Scientist: What sort of surface does this binder cover?

Colleague: A patch made mostly of loops, with a short helical stretch, on an NlpC/P60 family protein from Bradyrhizobium. All structures and changes in binding discussed here are predictions, not measurements.

Scientist: The target sequence is: MKSISSDMIPEHFWGIRYDQNHDPNTPTLPSISESPNCQNFAYSLLKHVGCEVSPFRSSNLWQDSNETHVVTDELRALDLLLFNRTKNPWGAHVALYLGDDRAIHLSKKQSEPVIWPLAQFRELAEYRIFIGAKRLRSIAVSP

The starting design, a helical minibinder of 82 residues, is: SSREEKKYELQEVQELADFAAEIAQEVLDIFDELLEEMKKKGASPKEIKKIKKMEKEYIKVYEKIMDILNKENQKLMRELAQ

Each substitution is made in the binder, on the best design so far, which we call the template. What does D18→E do in helix 1?

Colleague: It is predicted to be beneficial. The starting design has no reliable placement on the target, whereas here E18 lies against target R57 and forms a salt bridge with it. Glutamate carries the same charge as aspartate but is longer, which may bring the arginine within reach. This design becomes the template.

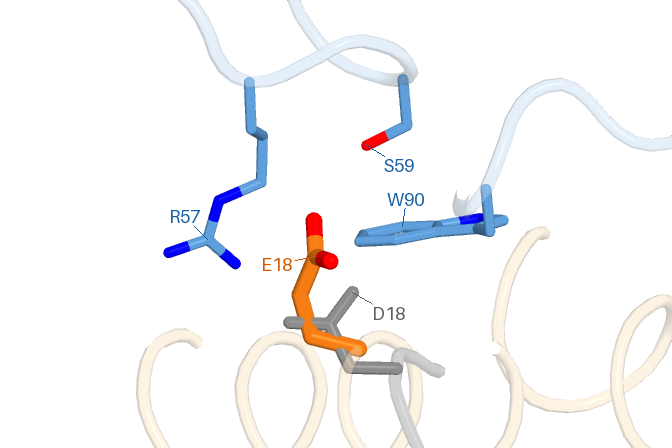
D18→E with target R57, S59 and W90; in the close-ups, the old side chain is gray, the new one orange and the target's residues blue. Each close-up shows one of several predicted models, with close polar atoms joined by dashes; the text goes by what most predictions agree on, which may be fewer bonds.

Scientist: How about F19→Y, next door?

Colleague: Predicted binding is unchanged. Neither ring makes lasting contact with the target, so the added hydroxyl seems to have nothing to engage. The template keeps F19.

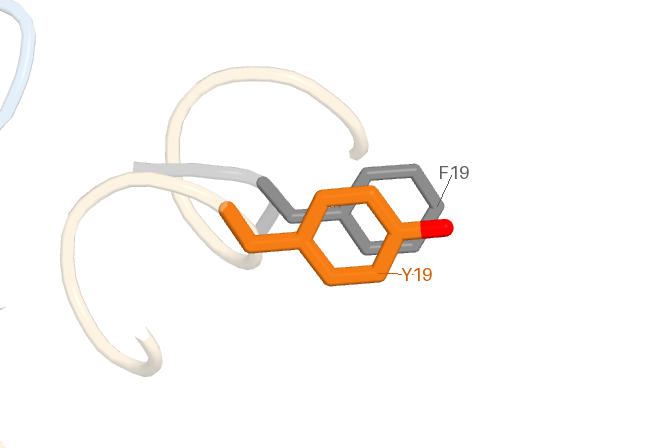
F19→Y, with no target residue near enough to be drawn.

Scientist: And D29→E/E63→D/N70→D, spanning both helices?

Colleague: The combination is predicted to be neutral, although the binder shifts. D29 only grazes target R85 and K109, while E29 pairs with target K108. Shortening binder E63 loosens its contact with target T86. N70 hydrogen-bonds to target Q63 and W90, whereas D70 forms a salt bridge with target K87 and rests on N88 and W90.

Elsewhere, binder E18 gains a hydrogen bond to target S59 and binder I59 meets target R85, but binder Q14 leaves target W90 and binder D32 loses its salt bridge to R85. Gains and losses may cancel. The template stays.

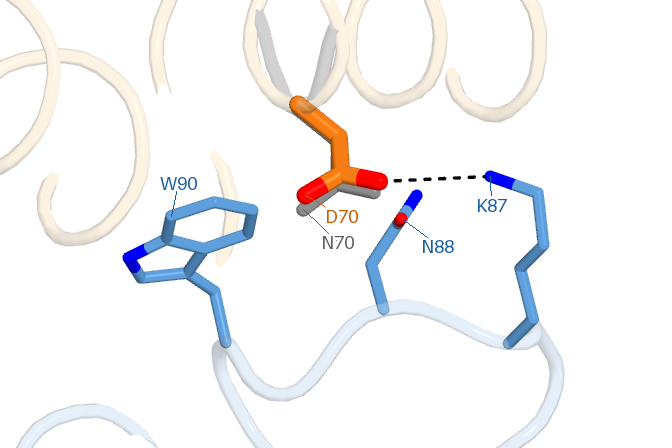
N70→D with target K87, N88 and W90, the old binder overlaid on the new pose.

Scientist: What happens with E18→D/Q25→H/N70→L?

Colleague: This design is expected to enhance affinity, and the binder repositions. Back as aspartate, residue 18 gives up target R57 to lie against target W90 and hydrogen-bond to it. Q25 only brushes target E126, but H25 rests on target R85. L70 replaces asparagine's hydrogen bonds with nonpolar contact on target P89 and W90, plus a backbone hydrogen bond with target Q63. Binder N73 also bonds to target N60, while binder A21 leaves W90.

Leucine is a natural partner for proline and tryptophan rings, but no single substitution can take the credit. All three enter the template.

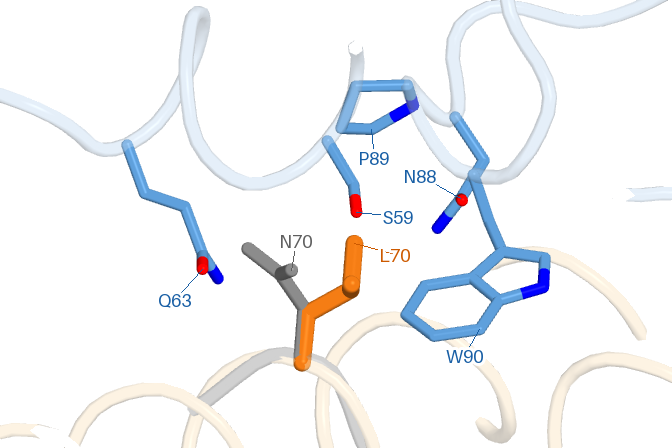
N70→L with target S59, Q63, N88, P89 and W90, the old binder overlaid on the new pose.

Scientist: What about A17→H/F19→Y?

Colleague: It is predicted to be severely damaging. Binder A17 sits against target W90, and the new design has no dependable binding position. Since F19→Y alone is neutral on an earlier template, histidine is the likelier cause, perhaps because its rigid ring fits poorly there. Neither is kept.

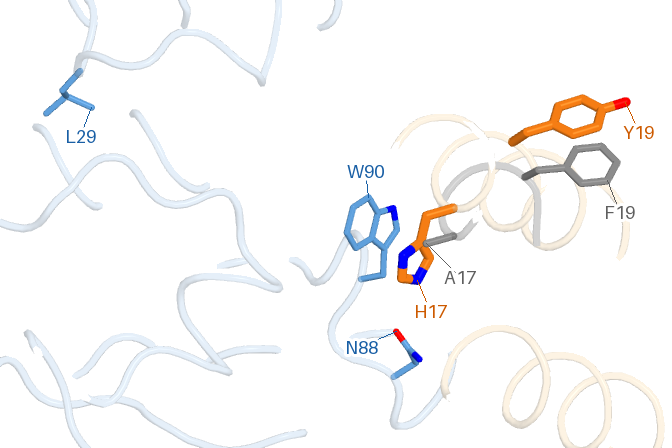
A17→H/F19→Y with target L29, N88 and W90.

Scientist: And H25→I?

Colleague: Predicted binding is reduced. Histidine lies against target R85, while isoleucine hardly reaches it. A flat, polar ring probably suits arginine better than a branched hydrocarbon does. H25 stays.

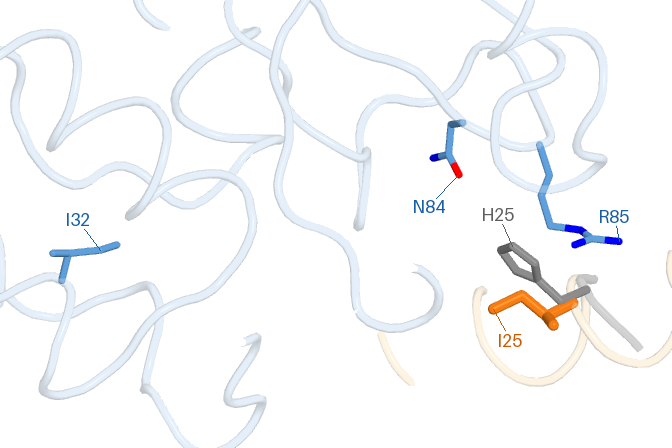
H25→I with target I32, N84 and R85.

Scientist: How does A17→Y fare?

Colleague: It is expected to reduce affinity sharply. Where alanine touches target W90, tyrosine leaves the binder without a convincing placement. This substitution stands alone, strengthening the suspicion that an aromatic ring does not fit here. It is dropped.

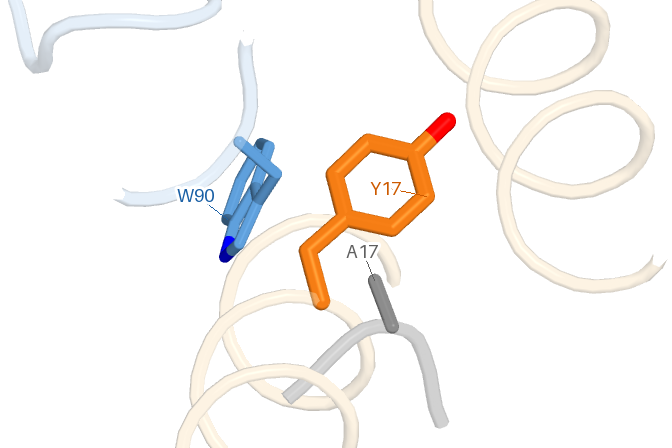
A17→Y with target W90.

Scientist: And A17→L?

Colleague: That is predicted to improve binding. Like alanine, leucine contacts target W90, and the design comes out ahead even though binder N73 loses its hydrogen bond to target N60. Leucine presumably covers more of the tryptophan while flexing in ways a ring cannot. L17 joins the template.

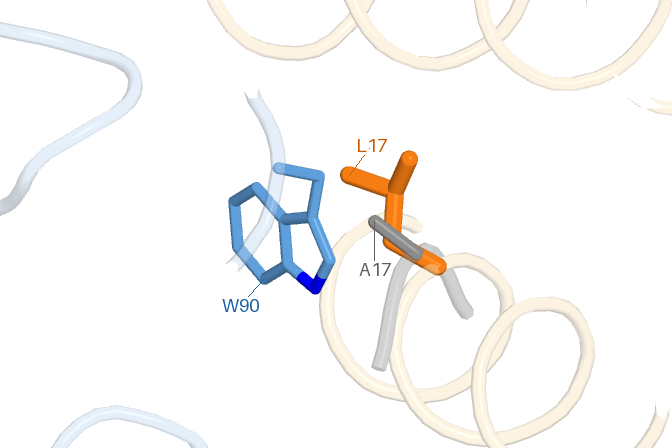
A17→L with target W90.

Scientist: What does Q14→K do, a turn earlier in helix 1?

Colleague: It is predicted to be deleterious. Both side chains lie against target W90, so the contacts don't explain the loss. One possibility is that a positive charge is unwelcome near target R57. The template keeps Q14.

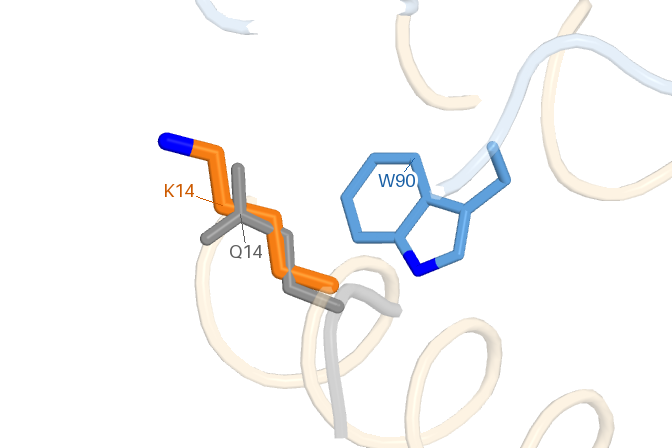
Q14→K with target W90.

Scientist: How about D29→E/L70→E?

Colleague: Predicted binding is greatly reduced, and the binder moves. In the template, D29 has a salt bridge with target R85, whereas E29 ends up near the similarly negative target E126. E70 hydrogen-bonds to target W90 but gives up leucine's nonpolar contact with it and P89.

Binder A21 regains W90 and binder E55 pairs with R85. However, binder D18 loses its hydrogen bond to W90, binder L28 its backbone bond with R85, and binder D32 its salt bridge to target R128. Repulsion and lost packing could both contribute. An earlier design with E29 and an acidic residue 70 is neutral, so context seems to matter. Neither substitution is retained.

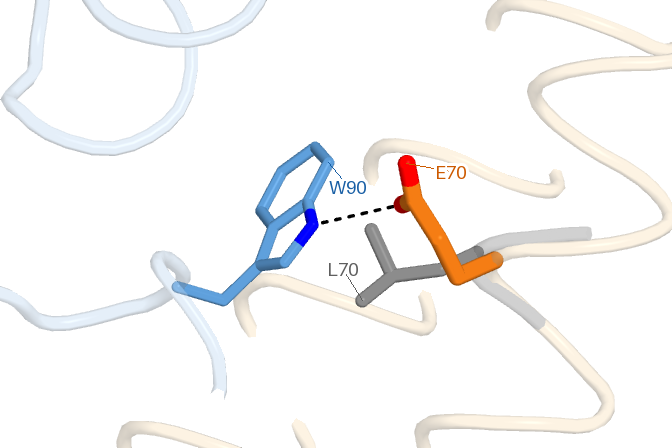
L70→E with target W90, the old binder overlaid on the new pose.

Scientist: And Y62→N/E63→Y/L70→I, all in helix 2?

Colleague: They are predicted to impair binding severely, leaving no trustworthy arrangement of the complex. In the template, Y62 leans on target T86, E63 lies along target T86 and K87 and hydrogen-bonds to the K87 backbone, and L70 covers target P89 and W90. All of these grip the same loop, and their effects can't be separated. The template is unchanged.

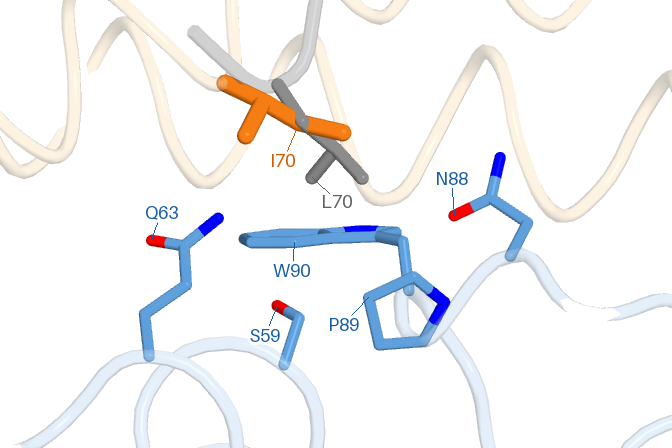
L70→I with target S59, Q63, N88, P89 and W90.

Scientist: What comes of L17→Q/M77→Q?

Colleague: The pair is expected to reduce affinity. Q17 still touches target W90, but brings a polar amide where leucine offers hydrocarbon. In helix 2, M77 rests against target N60, whereas Q77 hydrogen-bonds to it. Poorer contact with the tryptophan may outweigh that bond, though this design alone can't tell us. It is set aside.

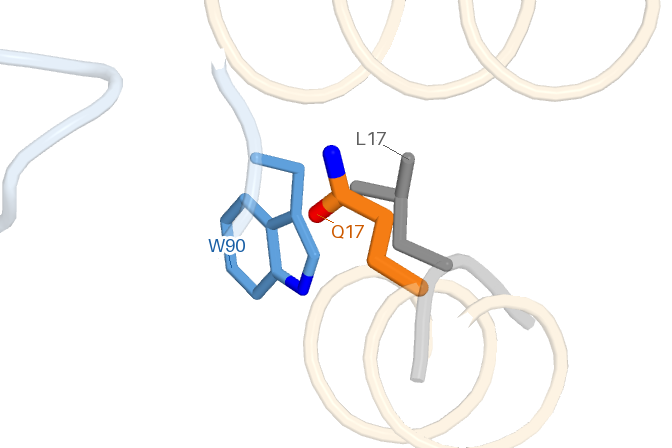
L17→Q with target W90.

Scientist: And L17→P?

Colleague: It is predicted to be highly deleterious. Leucine's contact with target W90 gives way to a complex with no well-defined placement. Proline lacks the backbone NH needed for helical hydrogen bonding, so it probably distorts helix 1 right at the interface. L17 stays.

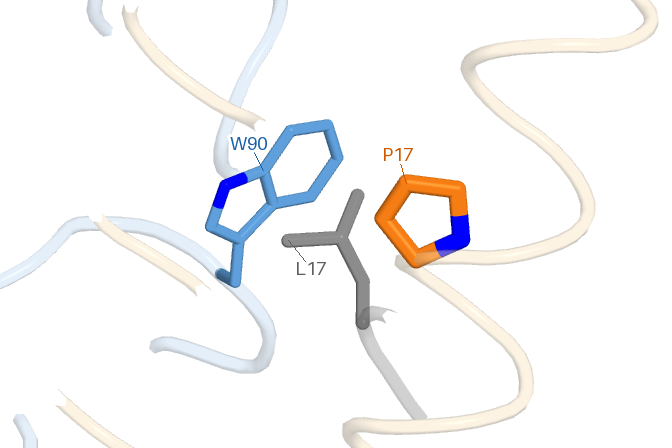
L17→P with target W90.

Scientist: What about L17→W/E63→M/M77→S?

Colleague: Predicted binding is much reduced, and again the binder finds no reliable position. The substitutions replace the residues touching target W90, T86 and K87, and N60, respectively. Tryptophan fits the pattern of rings faring poorly at binder position 17, but methionine also removes a hydrogen-bond acceptor and serine shortens the reach toward N60. Any could contribute, and none is kept.

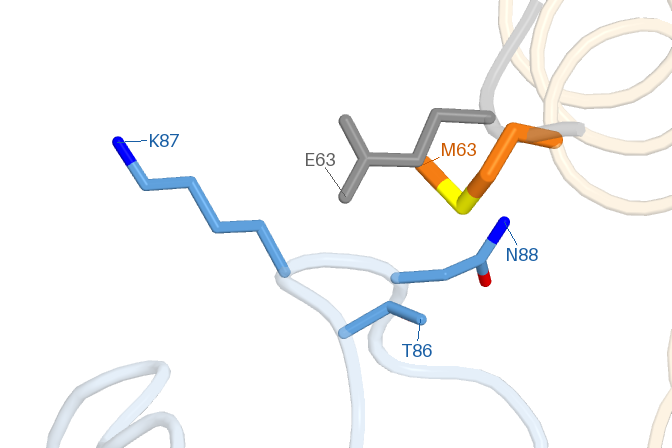
E63→M with target T86, K87 and N88.

Scientist: How does Q14→E/M77→Q turn out?

Colleague: It is predicted to be advantageous. E14 keeps glutamine's contact with target W90 and adds a salt bridge to target R57. Q77 again trades methionine's packing against target N60 for a hydrogen bond. Together with the lysine result, this suggests that position 14 prefers a negative charge, though neither substitution is tested alone. It also points to Q17 as the likelier liability in the earlier pair. Both go into the template.

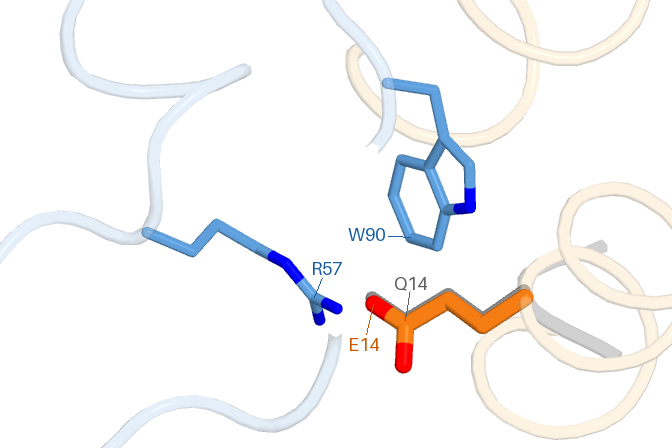
Q14→E with target R57 and W90.

Scientist: And E63→V?

Colleague: That is predicted to impair binding. Valine still touches target T86, but loses the contact with target K87 and the hydrogen bond to its backbone. Binder M66 gains a backbone hydrogen bond with target N88, yet binder L28 loses its backbone bond with target R85, and binder D32 its salt bridges to target R85 and R128. Glutamate may therefore help hold the binder in register along this loop. E63 stays.

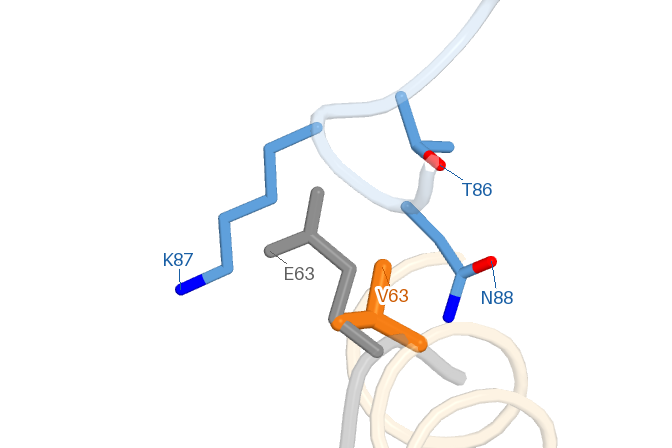
E63→V with target T86, K87 and N88.

Scientist: What does D32→E do in helix 1?

Colleague: It is predicted to be tolerated, with no clear gain. Either acid forms salt bridges with target R85 and R128, whose flexible side chains can presumably adjust to the extra length. The template keeps D32.

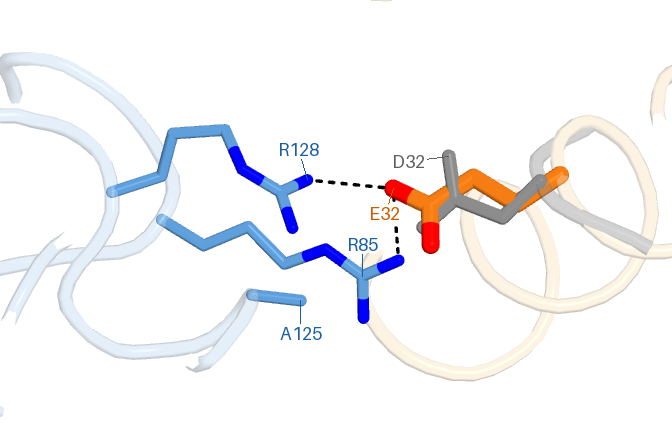
D32→E with target R85, A125 and R128.

Scientist: Which design is best overall?

Colleague: The one carrying Q14→E/A17→L/Q25→H/N70→L/M77→Q, with position 18 back at its original aspartate. Its predicted binding is far better than that of the starting design, and its interface is modelled with confidence.

Its sequence is: SSREEKKYELQEVEELLDFAAEIAHEVLDIFDELLEEMKKKGASPKEIKKIKKMEKEYIKVYEKIMDILLKENQKLQRELAQ

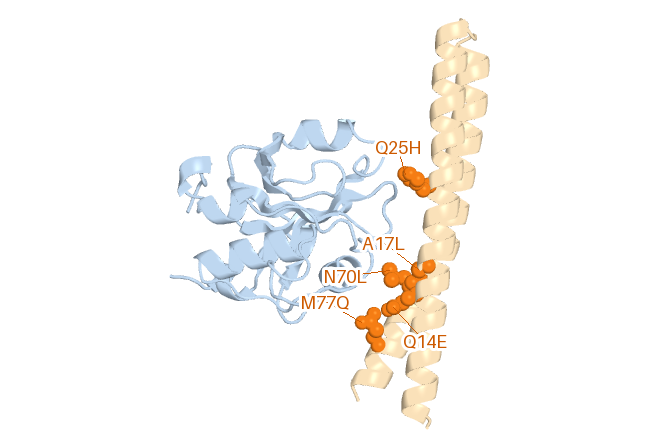
The whole final complex, with the target pale blue, the binder pale orange and the side chains that differ from the start as orange spheres.

Scientist: So what does this target want from a binder?

Colleague: The predictions favor surrounding target W90 with aliphatic side chains: binder L17 from helix 1, and M66 and L70 from helix 2, which also touch target N88 and P89, respectively. Binder D18 adds a hydrogen bond to the tryptophan.

Around that center, they favor acids facing the target's arginines: binder E14 for R57, D29 for R85, and aspartate or glutamate at 32 for R85 and R128. Binder H25 hydrogen-bonds to R85 in the final design, and L28 rests against it and bonds to it through the backbone. Along helix 2, Y62 meets target T86, E63 bonds to the target K87 backbone, Q74 touches target Q63, and Q77 hydrogen-bonds to target N60. Several of these are never varied alone, so their individual worth is uncertain.

On the binder, the predictions argue against aromatic rings, proline and probably glutamine at 17, lysine at 14, isoleucine at 25 and valine at 63. They also suggest caution in changing D29 and L70 together, or in replacing several of the contacts with the target's T86 to W90 loop at once.